A glutamine on one strand of the target, a translation initiation factor from Bacteroidota, offers its side chain to the backbone of a nanobody's CDR3 loop. Around it lie hydrophobic side chains and several acidic ones.

Target sequence: MKKKKRITIYTDEPEYNQENEAQDLSPAEQNLFVCLDKKNRGGKVVTLVQRFVGSDEEIESLCKSLKQFCGVGGSVKDQEIIIQGDQRDKISTFLTKKKYPHKVR

Starting nanobody: EVQLVESGGGQVETGGSLRLSCQASGSIFSNLIFAWFRQRPGKEREFVATIDYSGGFTTYGSSVKGRFTISRDNAKSTVYLQMNSLKPEDTAVYYCYAQGLGLRSWGQGTQVTVSS

Predicted starting complex, target first:
Amino acid sequence: MKKKKRITIYTDEPEYNQENEAQDLSPAEQNLFVCLDKKNRGGKVVTLVQRFVGSDEEIESLCKSLKQFCGVGGSVKDQEIIIQGDQRDKISTFLTKKKYPHKVR
Amino acid sequence: EVQLVESGGGQVETGGSLRLSCQASGSIFSNLIFAWFRQRPGKEREFVATIDYSGGFTTYGSSVKGRFTISRDNAKSTVYLQMNSLKPEDTAVYYCYAQGLGLRSWGQGTQVTVSS
Repeated sequence: MKKKKRITIYTDEPEYNQENEAQDLSPAEQNLFVCLDKKNRGGKVVTLVQRFVGSDEEIESLCKSLKQFCGVGGSVKDQEIIIQGDQRDKISTFLTKKKYPHKVR
Repeated sequence: EVQLVESGGGQVETGGSLRLSCQASGSIFSNLIFAWFRQRPGKEREFVATIDYSGGFTTYGSSVKGRFTISRDNAKSTVYLQMNSLKPEDTAVYYCYAQGLGLRSWGQGTQVTVSS
């Protein structure tokens, strides 16, 4: 599906003054990856949401929504969402409801 | 595993341009998203730019939007950061970063110094 707004149709080079095509990615344009991470956590696990492409505000907003839906703590670090515990099922349910394409491992 | 090696850093005057490269190893390049981060003197590491696995979508930090462009060449397993209209505030160590498939990896960093 082409979603390009033709906002710079006569310039051969945008000075990158488009705001990422004048809009953020819609959920449907993401391709997220949800998986467990147990490394270096003393036997505890977290659930990672990887491959998000968006502004700091957008990823923090998604993280906040996931924490609220799952009822647990979490944070954003290095463009990666980290949710405490194995929340893969709840995260997948939320992402499906909000129309984020994703894979779960 | 994926290993990342940055190059292209150096010293440039205000208003100048530099192009950073990040060479990635491993067969999973096209399954990963890539980002550039930077650490300015005395500051925490901060987000600069991200590009999705296809190269079709990019996002930029507000301080670099309109001046920096991230791109990728899957055939060469390389990610680029074109930096134009450089300012002294862009002086930093720039890090290439990759994530996906349960992995994350950082490059060792390349220094960019922008003089007045």

All structures and outcomes here reflect how a predictive model sees the interface, and none is measured in a lab. Residues are numbered sequentially along each chain, not by an antibody scheme.

That glutamine is target Q50. The binder's CDR3 also reaches target F33, D37 and E80, while CDR1 meets target R51 and CDR2 covers the region around target E29 and V53. Each step makes its edits on the running best, initially the starting nanobody, and is judged against it.

Problem 1. Binder F57 in CDR2 rests on target L25 and E29, and G100 in CDR3 grazes target Q50 and R51. What does F57M + G100T do?

Solution. It ranks far worse, with no reliable pose to inspect. Losing the ring may cost packing, or threonine may restrict a loop that needs glycine's flexibility.

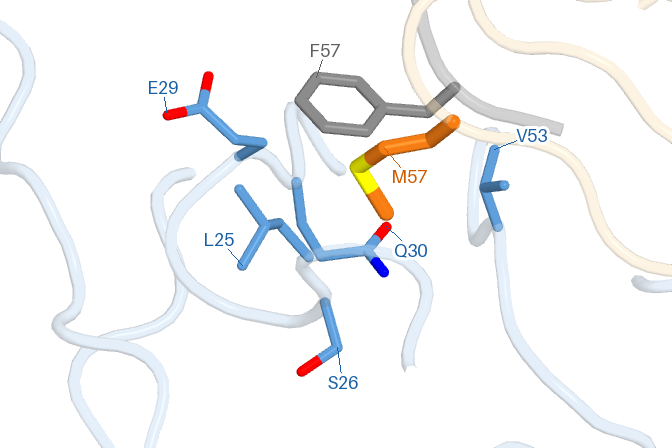
F57M is shown near target L25, E29 and V53, with the old side chain gray, the new one orange and target residues blue, as in the other close-ups. Throughout, dashed lines are the polar contacts of just the one model drawn; a bond that most other predictions lack is treated as absent in the text.

Problem 2. Binder D52 in CDR2 only brushes target V53. L101 in CDR3 lies against target F33 and hydrogen-bonds through its backbone to target Q50. How does D52V + L101Q fare?

Solution. The pair is predicted to be strongly deleterious, and the binding mode becomes uncertain. Polar glutamine is plausibly a poorer partner than leucine for an aromatic ring, though D52V may contribute.

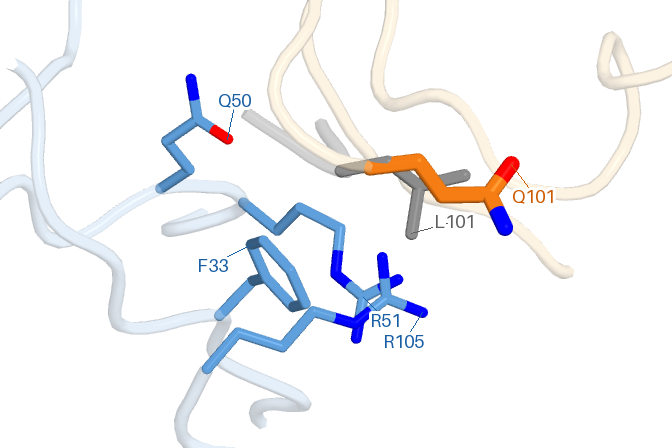
L101Q is overlaid on the earlier pose beside target F33, Q50, R51 and R105.

Problem 3. In CDR2, binder T50 packs against target V53, and Y53 both touches and hydrogen-bonds to target N31. What follows from T50S + Y53H?

Solution. The variant underperforms badly in silico and cannot be placed with confidence. Serine lacks threonine's methyl group and histidine is shorter than tyrosine, so both contacts may suffer.

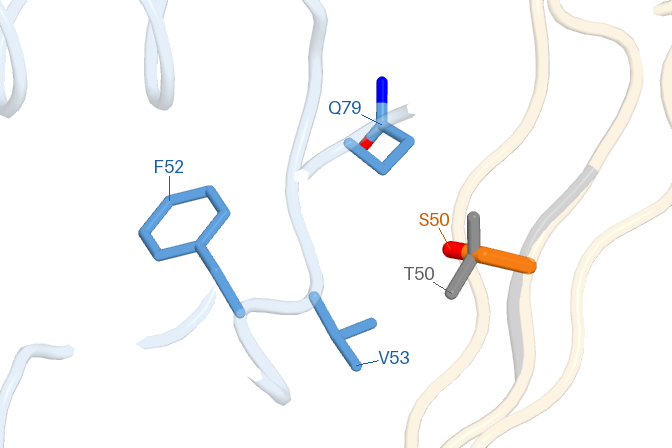
T50S appears on the earlier pose with target F52, V53 and Q79.

Problem 4. Binder T59 in CDR2 sits on target G54 and S55, hydrogen-bonding to the backbone of G54. The backbone of binder L103 in CDR3 bonds to target Q50. What is the effect of T59L + L103N?

Solution. It is predicted to destabilize the complex greatly, and no trustworthy pose emerges. Leucine cannot replace the hydroxyl at 59, and asparagine may alter the shape of CDR3, but the cause is unresolved.

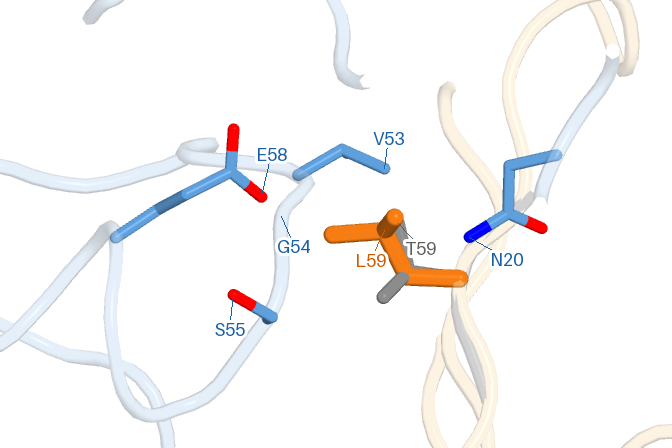
T59L is superposed on the earlier pose near target V53, G54 and S55.

Problem 5. Binder R104 in CDR3 forms salt bridges with target D37 and E80, despite the like charge of target R41 nearby. With T59 still on target G54 and S55, how does T59L + R104Y rank?

Solution. Far worse, without a dependable pose. Tyrosine cannot form salt bridges, a likely cost between acidic side chains. Because T59L is also present, the charge is not tested alone.

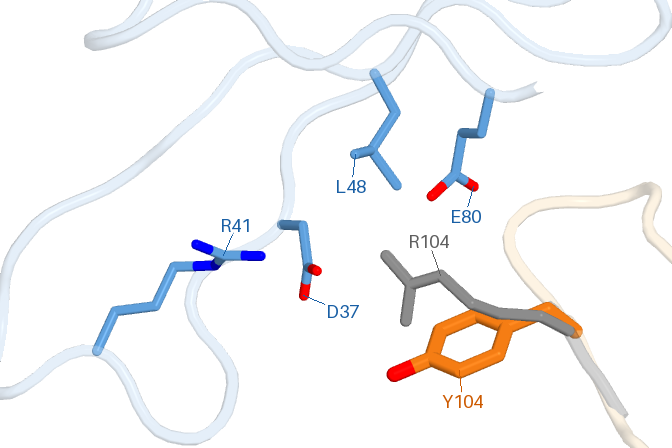
R104Y is set on the earlier pose among target D37, R41, L48 and E80.

Problem 6. Binder G102 in CDR3 makes a backbone hydrogen bond to target Q50, while D52 has only its marginal contact with target V53. What happens with D52G + G102F?

Solution. The design ranks much worse, and its placement is unclear. A large ring may disturb the turn around target Q50, or glycine may loosen CDR2.

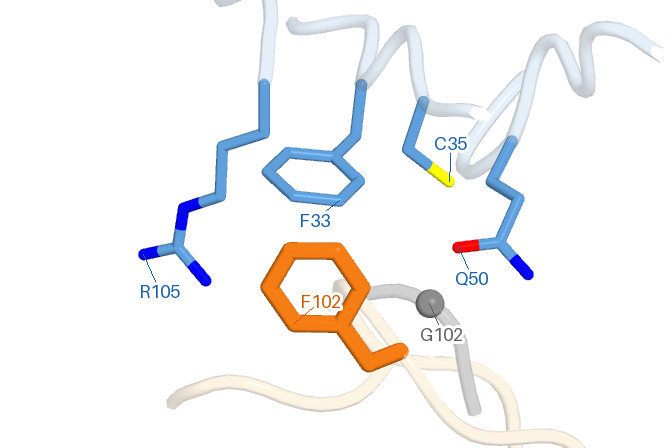
G102F is drawn on the earlier pose with target F33, C35, Q50 and R105.

Problem 7. Binder L103 bonds through its backbone to target Q50, and R104 pairs with target D37 and E80. What comes of L103D + R104Y?

Solution. The prediction is strongly deleterious, with no convincing pose. The edits remove a positive charge and add a negative one near an acidic patch, which probably spoils the electrostatic match.

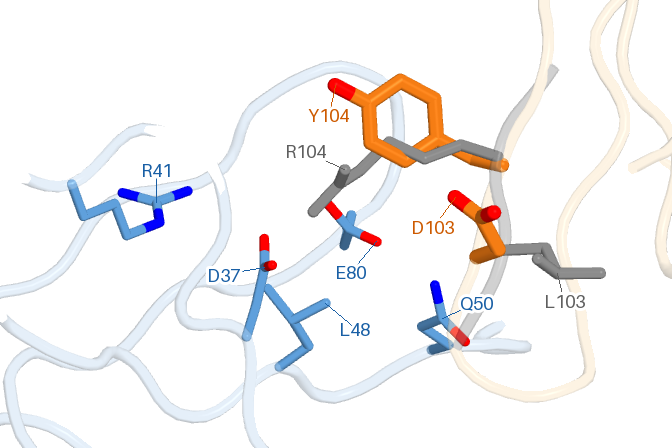
L103D and R104Y are overlaid on the earlier pose near target D37, Q50 and E80.

Problem 8. Binder F57 lies on target L25 and E29, and T59 holds the backbone of target G54. How does F57K + T59G compare?

Solution. It ranks better and becomes the running best. Binder K57 forms a salt bridge with target E29 and packs against E29 and V53, while G59 keeps only faint contact. Binder F47 also reaches target D56, and the backbone of L101 bonds to target R105. Lysine likely suits this spot because it combines an aliphatic stem with a charged tip, although the glycine may share the credit. The hydroxyl at 59 is evidently dispensable here.

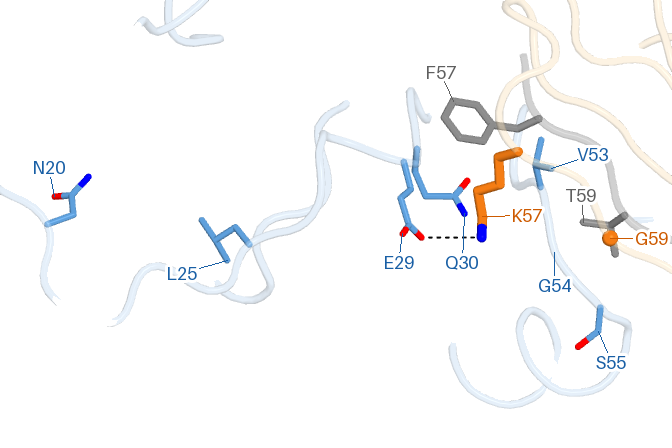
F57K and T59G are shown with target L25, E29, V53, G54 and S55.

Problem 9. Binder K57 now pairs with target E29 and touches V53, and the G102 backbone bonds to target Q50. What does K57V + G102N do?

Solution. It underperforms by a wide margin in silico, leaving no credible pose. Valine is short and uncharged, so it cannot keep the salt bridge, and asparagine may also perturb CDR3.

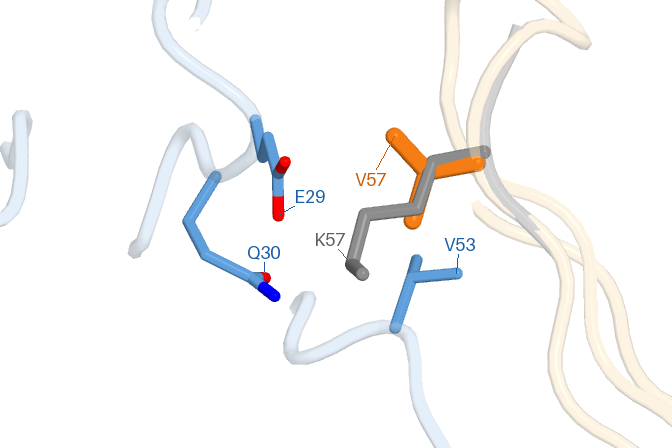
K57V is placed on the earlier pose beside target E29, Q30 and V53.

Problem 10. In CDR2, binder I51 skims target V53, and G59 lightly touches target V53, G54 and S55. What is predicted for I51V + G59F?

Solution. The pair is predicted to stabilize the complex, and both edits are carried forward. The pose shifts: binder F59 packs against target Q23, G54 and S55, and the Y60 backbone bonds to target Q23. Binder V51 has no persistent contact, and packing is lost between binder I33, F47 and R104 and target V53, D56 and E80, respectively.

The flat ring probably helps by covering the exposed surface around target G54, though I51V is not separated from it. With glycine and phenylalanine both accepted at 59, size alone cannot explain the T59L results.

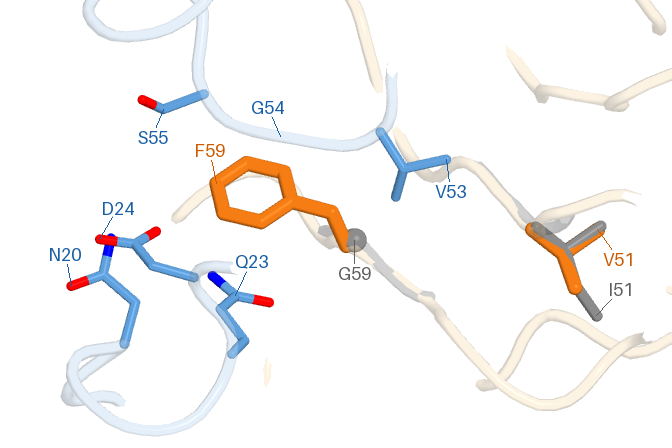
G59F and I51V are shown near target Q23, V53, G54 and S55, with the old binder laid onto the new pose.

Problem 11. In CDR1, the backbone of binder N31 bonds to target R51, and A35 just reaches target Q79. How does N31E + A35L fare?

Solution. It outperforms the running best in silico and replaces it. Binder E31 keeps the backbone bond and L35 now packs against target Q79, while binder Y97 loses its hydrogen bond to the target D78 backbone. Leucine plausibly fills space that alanine leaves empty. Glutamate may complement target R51 in charge, but no salt bridge appears.

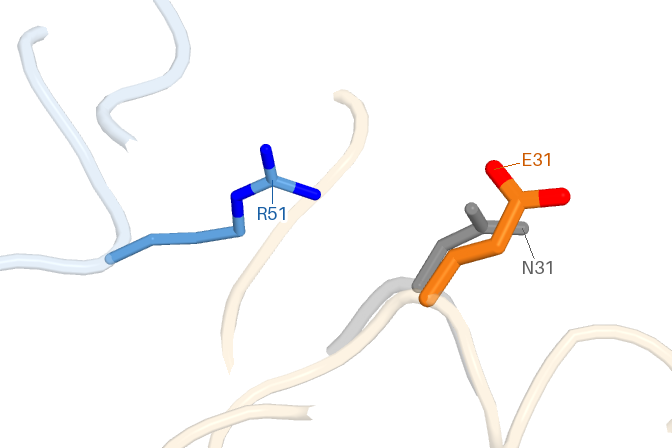
N31E is shown beside target R51.

Problem 12. Binder Q99 in CDR3 lies against target Q50 and hydrogen-bonds to the backbones of target R51, D78 and Q79. Binder T50 rests on target V53. What is the result of T50S + Q99H?

Solution. It ranks worse. Binder H99 packs against target Q50 and R51 and keeps the bond to R51, but those to D78 and Q79 disappear. Binder S50 only grazes target V53 and G54. A rigid imidazole seems unable to span the backbone groups that glutamine's amide links, and the missing methyl may add to the cost.

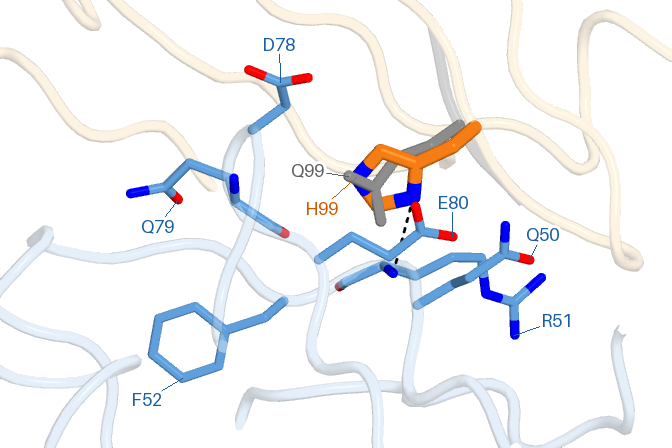
Q99H is shown among target Q50, R51, D78 and Q79.

Problem 13. Binder Q99 links the backbones of target R51, D78 and Q79, and L101 touches target F33 and Q50. What about Q99W + L101Y?

Solution. This is predicted to be highly destabilizing, and the model finds no secure pose. Tryptophan probably crowds the site and cannot reproduce the amide's bonds, while tyrosine adds further bulk nearby.

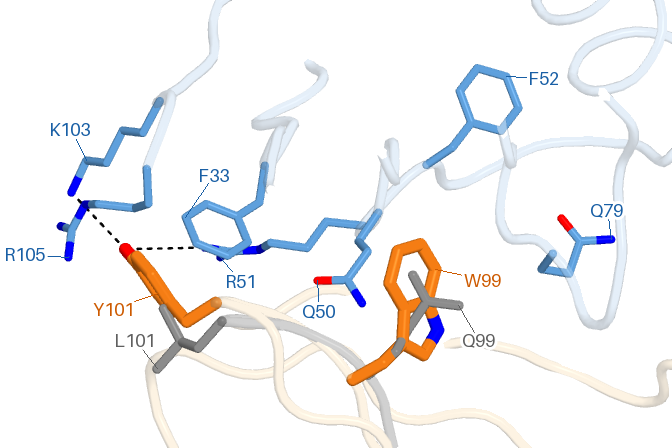
Q99W and L101Y appear with target F33, Q50, R51 and Q79.

Problem 14. Binder Y53 packs against target N31, and G102 contributes its backbone bond to target Q50. Where does Y53A + G102I land?

Solution. It underperforms in silico. Binder I102 keeps its backbone bond and gains packing on target F33 and C35, but L101 loses its bond to target Q50 and A53 makes no lasting contact. The added hydrophobic contact apparently fails to offset the lost tyrosine, the disturbed loop or both.

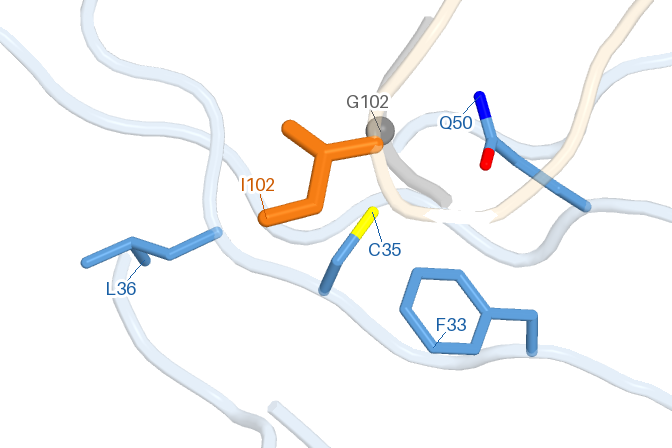
G102I is shown with target F33, C35, L36 and Q50.

Problem 15. In CDR3, binder Y97 lies against target D78, and the G100 backbone now bonds to target Q50. What does Y97W + G100D bring?

Solution. It ranks far worse, and the pose is too uncertain to read. Aspartate may restrict the backbone at 100, or the larger indole may fit poorly against target D78.

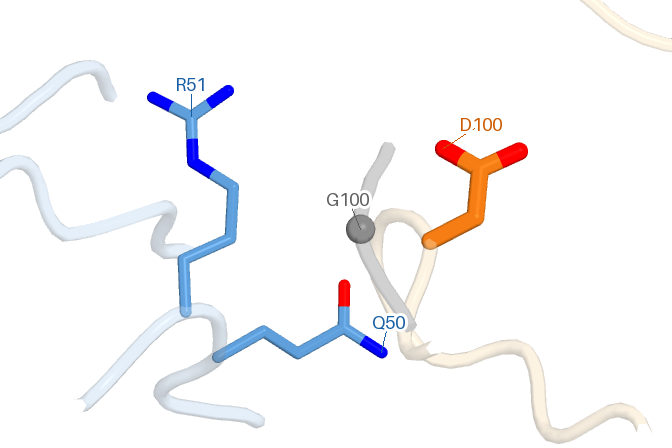
G100D is superposed on the earlier pose near target Q50 and R51.

Problem 16. Binder G100 and L101 both bond to target Q50 through their backbones, and L101 also covers target F33. How does G100S + L101N compare?

Solution. It is predicted to be very deleterious. Binder S100 touches and bonds to target R51, and N101 stays on target F33 with its backbone bonded to target R105, so both leave Q50. Binder R45 gains a salt bridge to target D78, but Y97 and Q99 lose contacts with that residue, and binder T50 leaves target V53. The new contacts seem a poor trade for the original backbone network.

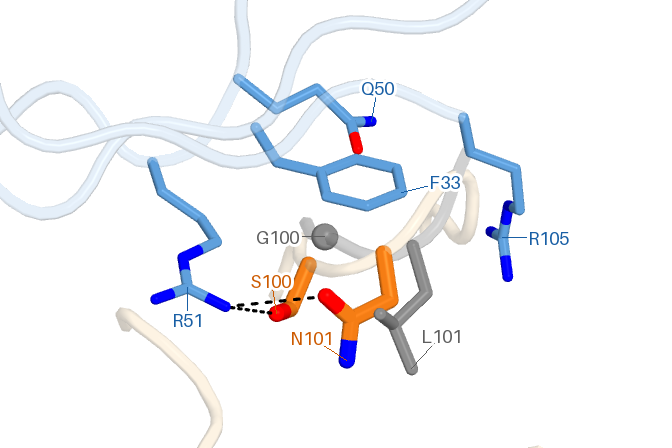
G100S and L101N are drawn with target F33, Q50, R51 and R105.

Problem 17. Binder D52 remains at the edge of target V53, and L101 contacts target F33 and Q50. What is the outcome of D52V + L101E?

Solution. The variant ranks far worse. In a shifted pose, binder V52 packs against target V53, and E101 keeps leucine's contacts while adding salt bridges to target R51 and R105. Binder Y97 regains its bond to target D78, and F47 leaves target Q79. These contacts do not explain so large a drop. Burying a charge against target F33 could be costly, as could losing D52.

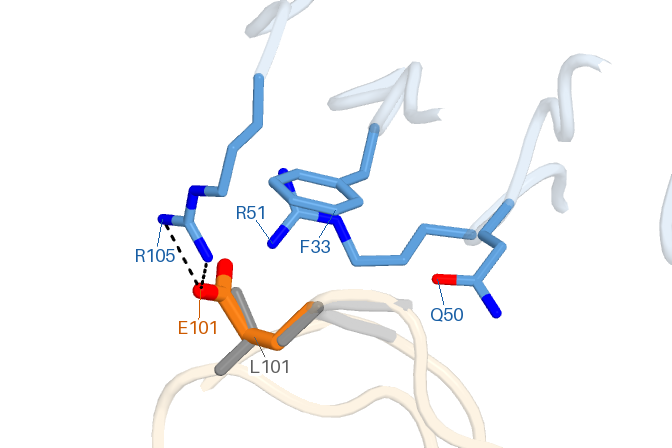
L101E is shown among target F33, Q50, R51 and R105.

Problem 18. Binder G100 and G102 each present their backbone to target Q50. What does G100S + G102V do?

Solution. It is predicted to destabilize the complex severely. The pose shifts and both residues lose their bonds to target Q50, with S100 merely brushing target R51 and V102 brushing target R105. Binder R45 pairs with target D78, but Y97 leaves it and T50 leaves target V53. The glycines probably permit the turn that wraps target Q50.

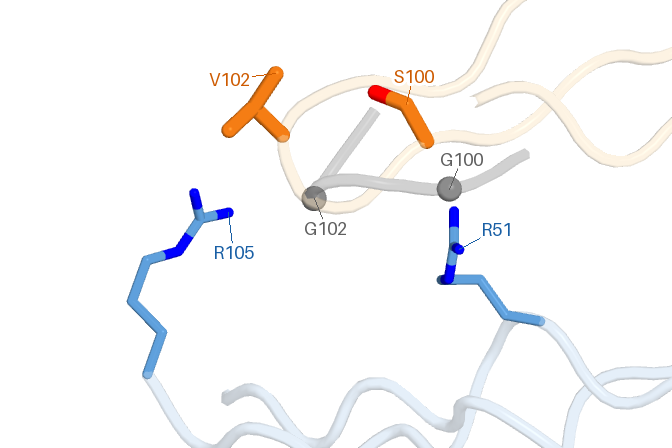
G100S and G102V appear near target R51 and R105, with the old binder laid onto the new pose.

The best design overall comes from step 11 and carries N31E + A35L + I51V + F57K + T59F. It ranks far better than the start, with a confidently predicted interface.

Final nanobody: EVQLVESGGGQVETGGSLRLSCQASGSIFSELIFLWFRQRPGKEREFVATVDYSGGKTFYGSSVKGRFTISRDNAKSTVYLQMNSLKPEDTAVYYCYAQGLGLRSWGQGTQVTVSS

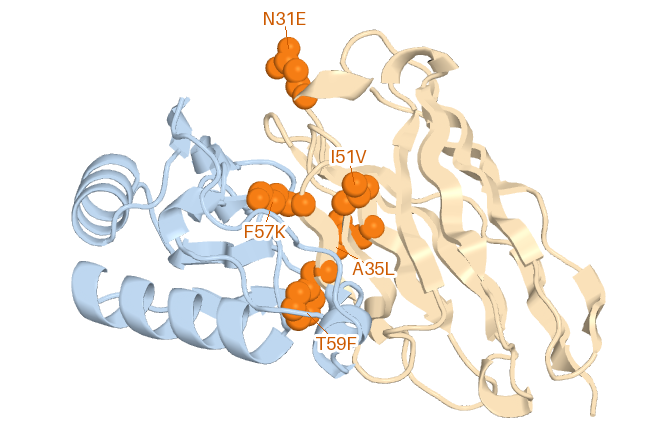
The whole final complex is shown with the target pale blue, the binder pale orange and the side chains that differ from the start as orange spheres.

The predictions favor a binder that keeps CDR3 intact: Q99 bonded to the target backbone, G100 to L103 presenting their backbone to target Q50, L101 against target F33, and a positive R104 between target D37 and E80. Aromatic binder residues F37, Y97 and W106 cover target D78, while T50 and Y53 meet target V53 and N31. The improvements come in CDR1 and CDR2, with a long positive side chain at 57 for target E29, an aromatic ring at 59 over target G54, and a leucine at 35 against target Q79.

The predictions disfavor replacing the CDR3 glycines, putting rings at 99 or polar side chains at 101, removing the charge at 104, and trimming 50 or 53. Since every edit is tested with a partner, these preferences remain inferences. Across the steps, extra contacts do not pay in the model when the backbone bonds to target Q50 are lost.